Interviewer: The starting design is a 70-residue minibinder: SEIVEAFKNAFNQQKKYGLPPEFYEYHAKNAIEYLEKRPDMSPEDREEIMNIIKEILEVAKKLKQQQQHQ

Its target is a biotin/lipoyl-containing protein from Scopulibacillus, or possibly one domain of it: MHIREIITKRWGEIEILTSPIFGTIEEVIVKGNSVKEFDPLFIIRNEQGALEKITAGLNGIIELLNVKKGDKVVPGTVLAHFKNVYFGK

Here is the predicted structure of the unmutated complex.
Amino acid sequence: MHIREIITKRWGEIEILTSPIFGTIEEVIVKGNSVKEFDPLFIIRNEQGALEKITAGLNGIIELLNVKKGDKVVPGTVLAHFKNVYFGK
Amino acid sequence: SEIVEAFKNAFNQQKKYGLPPEFYEYHAKNAIEYLEKRPDMSPEDREEIMNIIKEILEVAKKLKQQQQHQ
Repeated sequence: MHIREIITKRWGEIEILTSPIFGTIEEVIVKGNSVKEFDPLFIIRNEQGALEKITAGLNGIIELLNVKKGDKVVPGTVLAHFKNVYFGK
Repeated sequence: SEIVEAFKNAFNQQKKYGLPPEFYEYHAKNAIEYLEKRPDMSPEDREEIMNIIKEILEVAKKLKQQQQHQ
């Protein structure tokens, strides 16, 4: 079973992660608050019933989770607040 | 409905951040594509979502005008 993967977009120095799709939060995978690039963050069940994995597009720390399992999401829904903690090249 | 409420909440939260016009355009495009795939949506929900999308695109337009300010 393949789960489609969507990498979060970078919006300059913005400190939020957002959903790119409509659906329902199937699972919040984030463990703790530390996030590395390509870490799985959320599973969203889309409106066709398929699962889509939202993965990190950059390193950071999750300061606040904005969603939980069962929440309806749309393009632009804030999923989390985060800070970039990568210190270099 | 729940989907309309989710749209309103997302847009209201987005206003709290200094997001670029590309952010609003990207998500508005995704929402329009969604509406094109949902002919079964109630006319009331469709109209409400379209109105929110129009507002999102107006924000993007205003931000682009500000970026081009001379």

How does the binder sit?

Designer: Two helices and their connecting loop lie against the target's strands and loops. The first helix reaches target F22, K72 and V74, the loop meets target W11 and I14, and the second helix runs from target W11 past P75 and G76 to F22. All structures and binding outcomes here are computed predictions, not measurements.

Interviewer: The first trial makes two binder replacements, Y to F at position 17 and E to F at position 22. What happens?

Designer: Y17, in the first helix, rests on target I16 and hydrogen-bonds to H81, while E22, in the second, grazes target W11. The pair ranks about level with the start, which remains the baseline. Binder F17 keeps the packing but lacks the hydroxyl for the bond, and binder F22 lies against W11. Gain and loss may cancel.

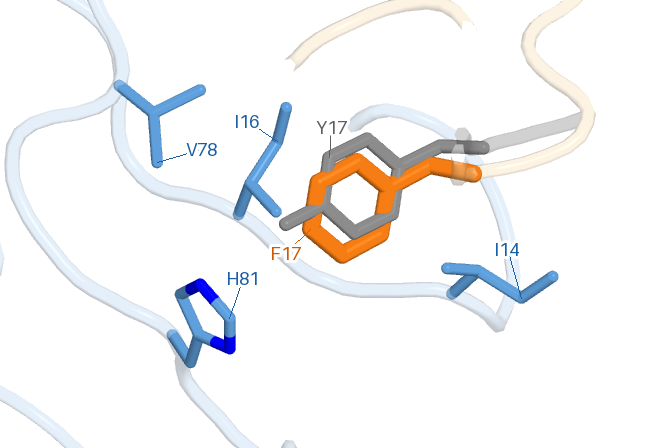
Y to F at position 17 near target I16 and H81, with the old side chain gray, the new one orange and target residues blue. The close-ups each come from a single predicted structure, whose polar contacts are dashed; some don't hold up in repeat predictions, and the text doesn't count them.

Interviewer: What about N to Q at position 30?

Designer: This second-helix asparagine hydrogen-bonds to the backbone of target P20 and touches P75. The replacement is predicted to be harmless, but is not kept. The longer glutamine contacts both target prolines without that bond, so packing perhaps compensates.

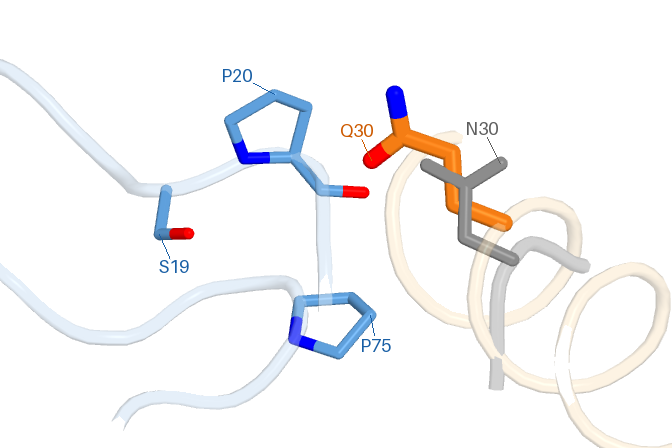
N to Q at position 30, beside target P20 and P75.

Interviewer: And its neighbor, A to N at position 31?

Designer: A31 sits against target F22. The variant ranks lower. Asparagine bonds to the backbone of target P75, but both it and binder F7 are out of contact with F22. A larger polar group probably suits this hydrophobic spot poorly.

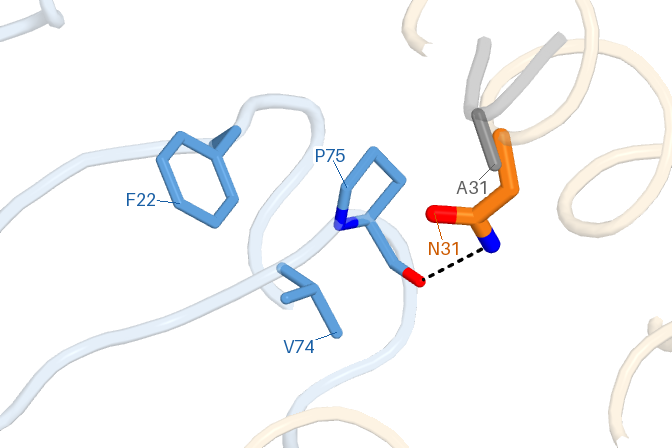
A to N at position 31, with target F22, V74 and P75.

Interviewer: How do F to Y at position 23 and H to L at position 27 fare together?

Designer: In the second helix, F23 contacts target W11 and T18. H27 lies on target P75 and G76, hydrogen-bonding to T18 and the G76 backbone. This design is predicted to bind more tightly and becomes the baseline. Y23 keeps the same partners, while L27 only brushes target V74, P75 and G76. Several hydrogen bonds disappear, so the contacts don't explain the gain, and neither replacement can take sole credit.

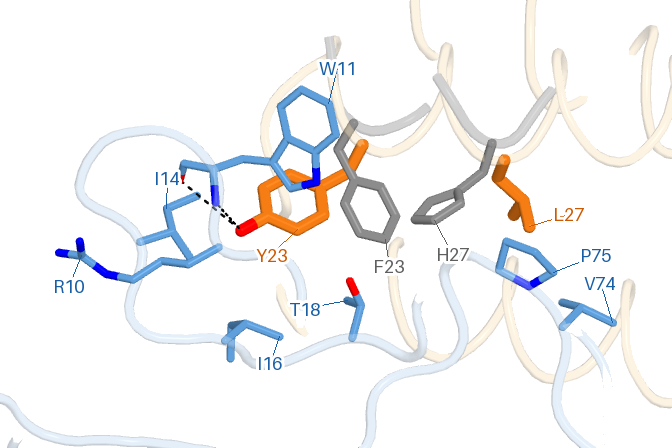
H to L at position 27 and F to Y at position 23 near target W11, T18 and P75, with the old binder overlaid on the new pose.

Interviewer: What does Y to I at position 34 do?

Designer: Y34, late in the second helix, leans on target F22. The replacement is predicted to diminish binding sharply. Isoleucine hardly reaches F22, suggesting that the aromatic ring's length and flat face matter.

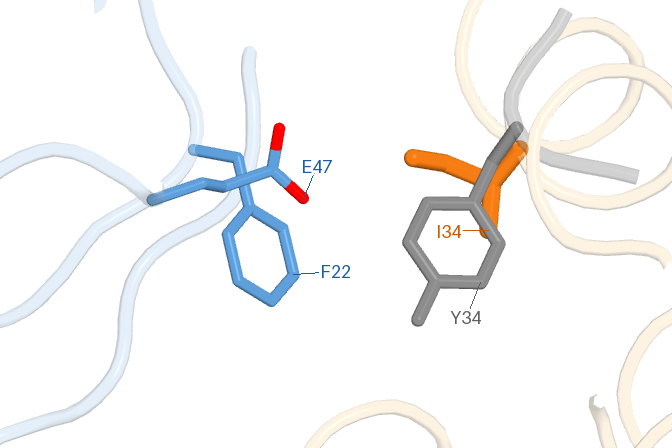
Y to I at position 34, near target F22 and E47.

Interviewer: And F to I at position 7 with Y to H at position 23?

Designer: F7, in the first helix, contacts target F22 and V74, and Y23 meets target W11 and T18. The combination ranks lower. Binder I7 just skims V74, and H23 shifts to target K9. Either loss of hydrophobic packing could be responsible.

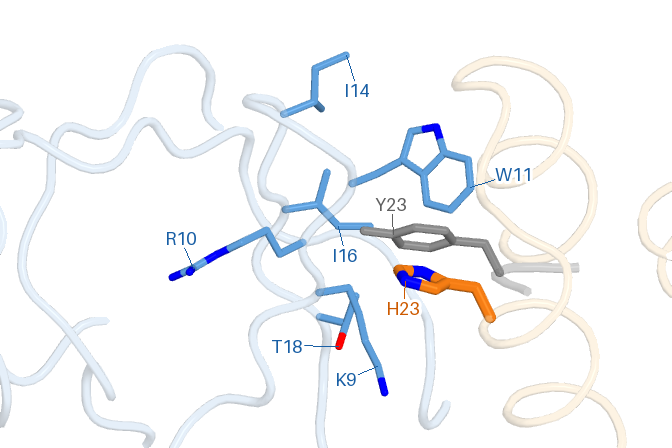
Y to H at position 23, with target K9, W11 and T18.

Interviewer: What about R to N at position 38?

Designer: R38, in a loop after the second helix, forms a salt bridge with target E47. The ranking is essentially unchanged, and arginine stays. Asparagine makes no lasting contact, so the bridge probably adds little, as is common where water competes for charges.

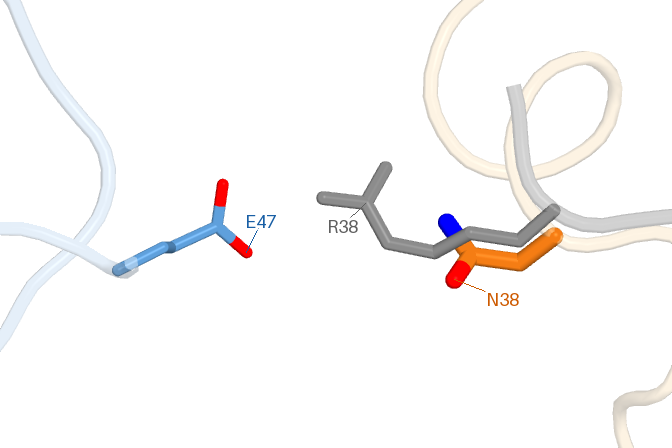
R to N at position 38, beside target E47.

Interviewer: Back in the first helix, Q to A at position 14?

Designer: Q14 hydrogen-bonds to the backbone of target G76. The replacement is predicted to be helpful and joins the baseline. Alanine has no stable target contact, and binder A10 leaves target T77, but binder Y23 now reaches G76. The small residue may make room for that tyrosine while favoring the helix.

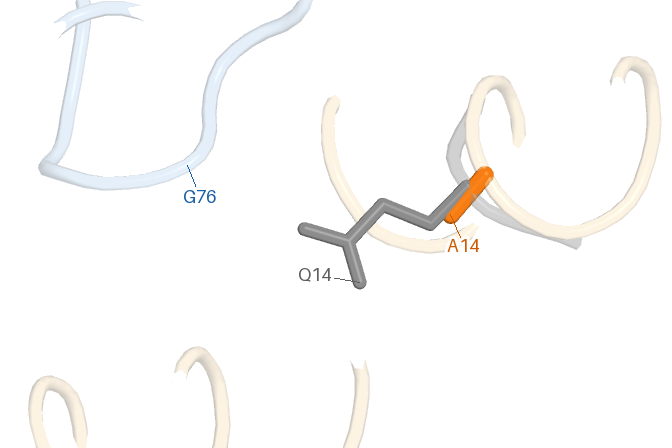
Q to A at position 14, beside target G76.

Interviewer: How does L to P at position 27 turn out?

Designer: L27 only lightly touches target V74 and P75. The variant ranks far lower. Its pose is too uncertain for contacts to be read. Proline lacks the backbone hydrogen needed in mid-helix, so it probably distorts the second helix.

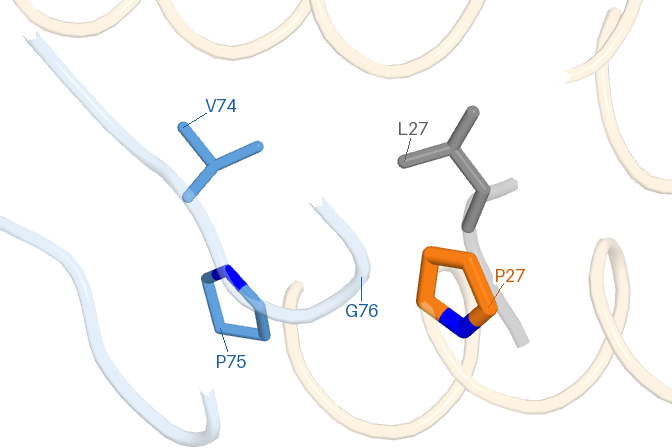
L to P at position 27, with target V74, P75 and G76.

Interviewer: And I to P at position 3?

Designer: I3 rests on target F22 at the start of the first helix. This is predicted to boost binding greatly, giving a new baseline. Proline keeps that contact. Binder Y23 gains target I16 and V78, and binder Y26 bonds to target T18, although binder F7, Q13 and Y17 each lose some packing. A helix's first turn tolerates proline, which may here help the binder settle differently.

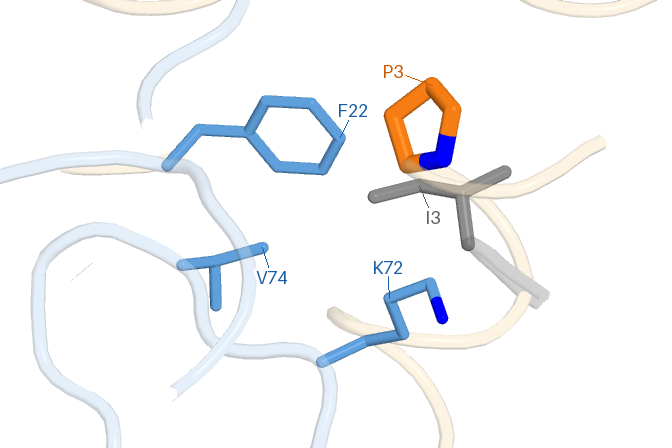
I to P at position 3, near target F22, K72 and V74.

Interviewer: What about P to I at position 3 together with F to I at position 7?

Designer: P3 contacts target F22, and F7 contacts target V74. The pair is predicted to bind much more weakly. Binder I3 still meets F22, but binder I7 scarcely reaches V74. Undoing the proline likely costs much, though this trial cannot separate the two effects.

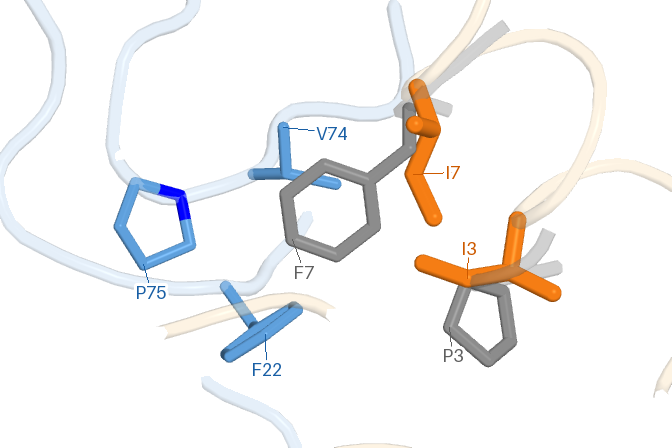
P to I at position 3 and F to I at position 7, with target F22 and V74.

Interviewer: In the connecting loop, P to I at position 20?

Designer: Binder P20 nestles against target W11 and I14. The replacement is predicted to be very harmful. Isoleucine keeps only W11, and binder Y23 and Y26 lose contacts too. Proline's rigidity may set the loop and so position the second helix.

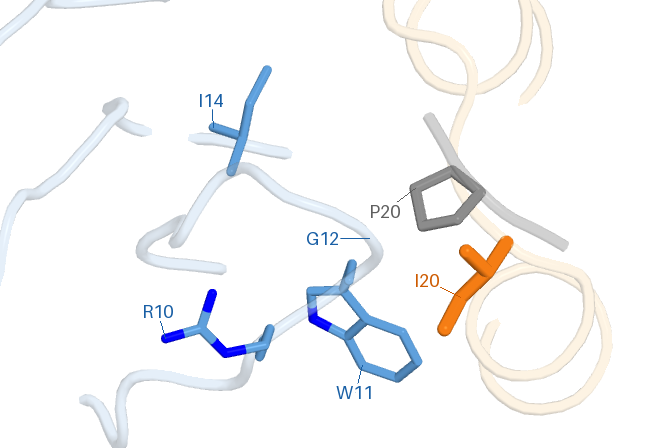
P to I at position 20, beside target W11 and I14.

Interviewer: What comes of E to Y at position 22?

Designer: In this baseline, E22 lies against target W11. Tyrosine ranks lower, despite hydrogen-bonding to the backbone of target R10 and W11. The contacts offer no clear explanation.

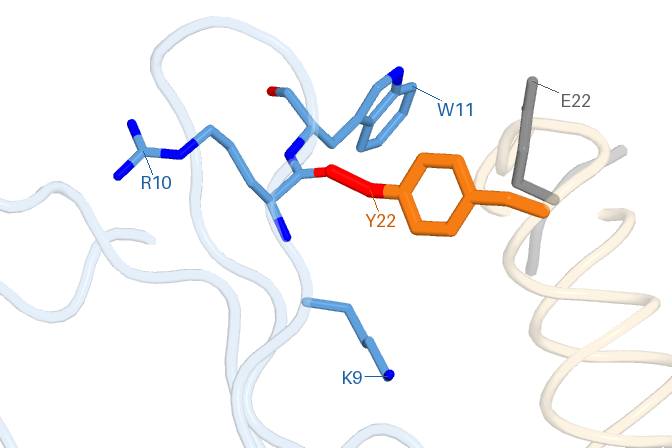
E to Y at position 22, with target K9, R10 and W11.

Interviewer: And E to W at position 2?

Designer: E2, early in the first helix, lies along target K72. Predicted binding is far weaker. Tryptophan still touches K72, but binder P3, P20 and E22 lose contacts. Removing a negative charge beside lysine may hurt, and the bulk may shift the binder.

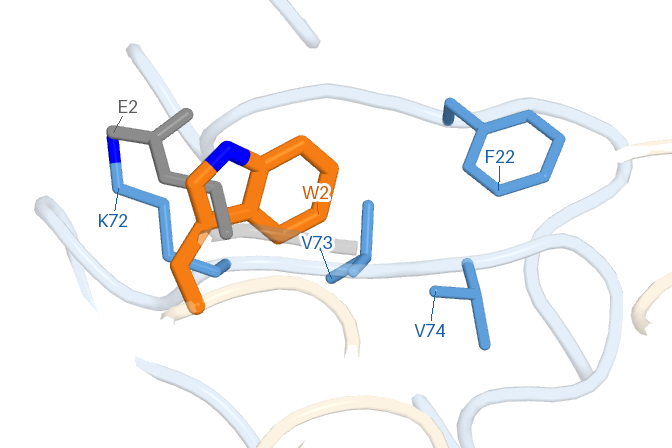
E to W at position 2, near target F22 and K72.

Interviewer: How about Y to Q at position 26 with Y to I at position 34?

Designer: Y26, in the second helix, spans target K9, W11, T18 and G76 and hydrogen-bonds to T18, while Y34 rests on target F22. This trial ranks far lower. Q26 retains only W11, and I34 has no steady partner. Isoleucine there was already costly alone, so glutamine's share is unknown.

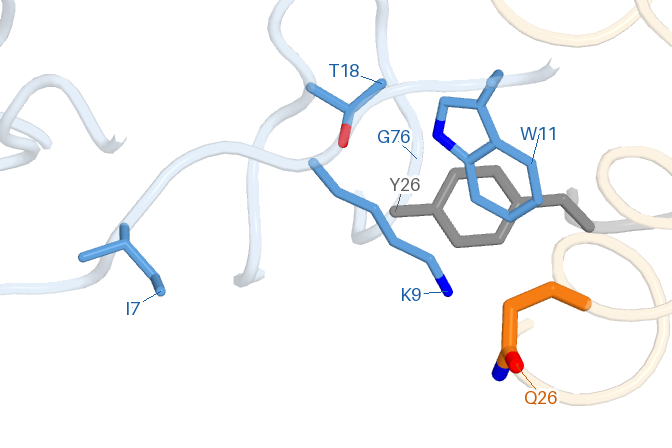
Y to Q at position 26, with target K9, W11, T18 and G76.

Interviewer: And E to R at position 2 with Y to W at position 34?

Designer: E2 touches target K72, and Y34 touches target F22. Together the replacements are predicted to diminish binding greatly. Arginine loses K72, plausibly through charge repulsion. Tryptophan keeps F22, but binder Y23 loses target V78 and Y26 loses target T18. Either replacement could contribute.

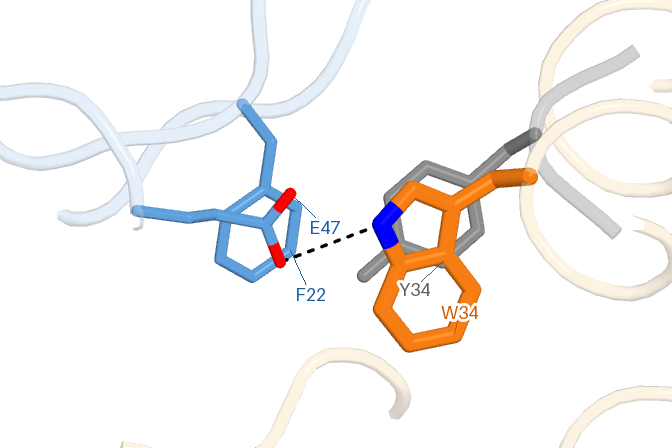
Y to W at position 34, beside target F22 and E47.

Interviewer: Which design is best overall?

Designer: It carries I to P at position 3, Q to A at position 14, F to Y at position 23 and H to L at position 27. It ranks far higher than the start, with a confidently predicted interface.

Its sequence is: SEPVEAFKNAFNQAKKYGLPPEYYEYLAKNAIEYLEKRPDMSPEDREEIMNIIKEILEVAKKLKQQQQHQ

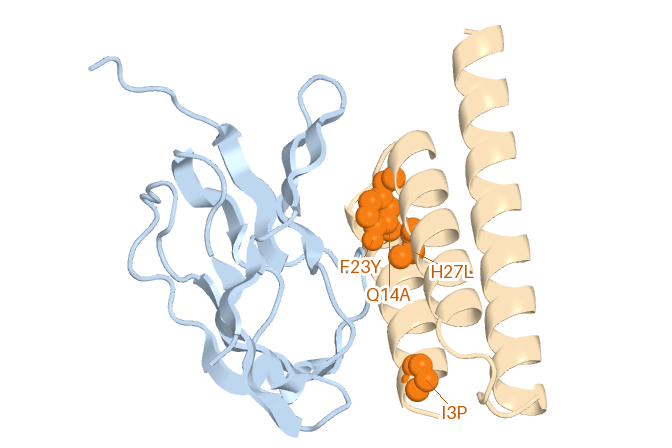
The whole final complex, with the target pale blue, the binder pale orange and side chains that differ from the start as orange spheres.

Interviewer: So what does this target want from a binder?

Designer: The predictions favor aromatic packing on a well-shaped backbone. Binder Y23 and Y26 cover the target surface around W11, I16, T18 and G76, each adding a hydrogen bond. Binder Y34 and P3 meet target F22, and binder F7 covers target V74. They also favor proline at binder position 20, glutamate at 2 beside target K72, and small alanines at 14 and 31. Binder positions 30 and 38 appear more tolerant.

The predictions argue against proline in the middle of the second helix, isoleucine at 20 or 34, asparagine at 31, tryptophan at 2 and tyrosine at 22. A new hydrogen bond alone does not ensure tighter predicted binding.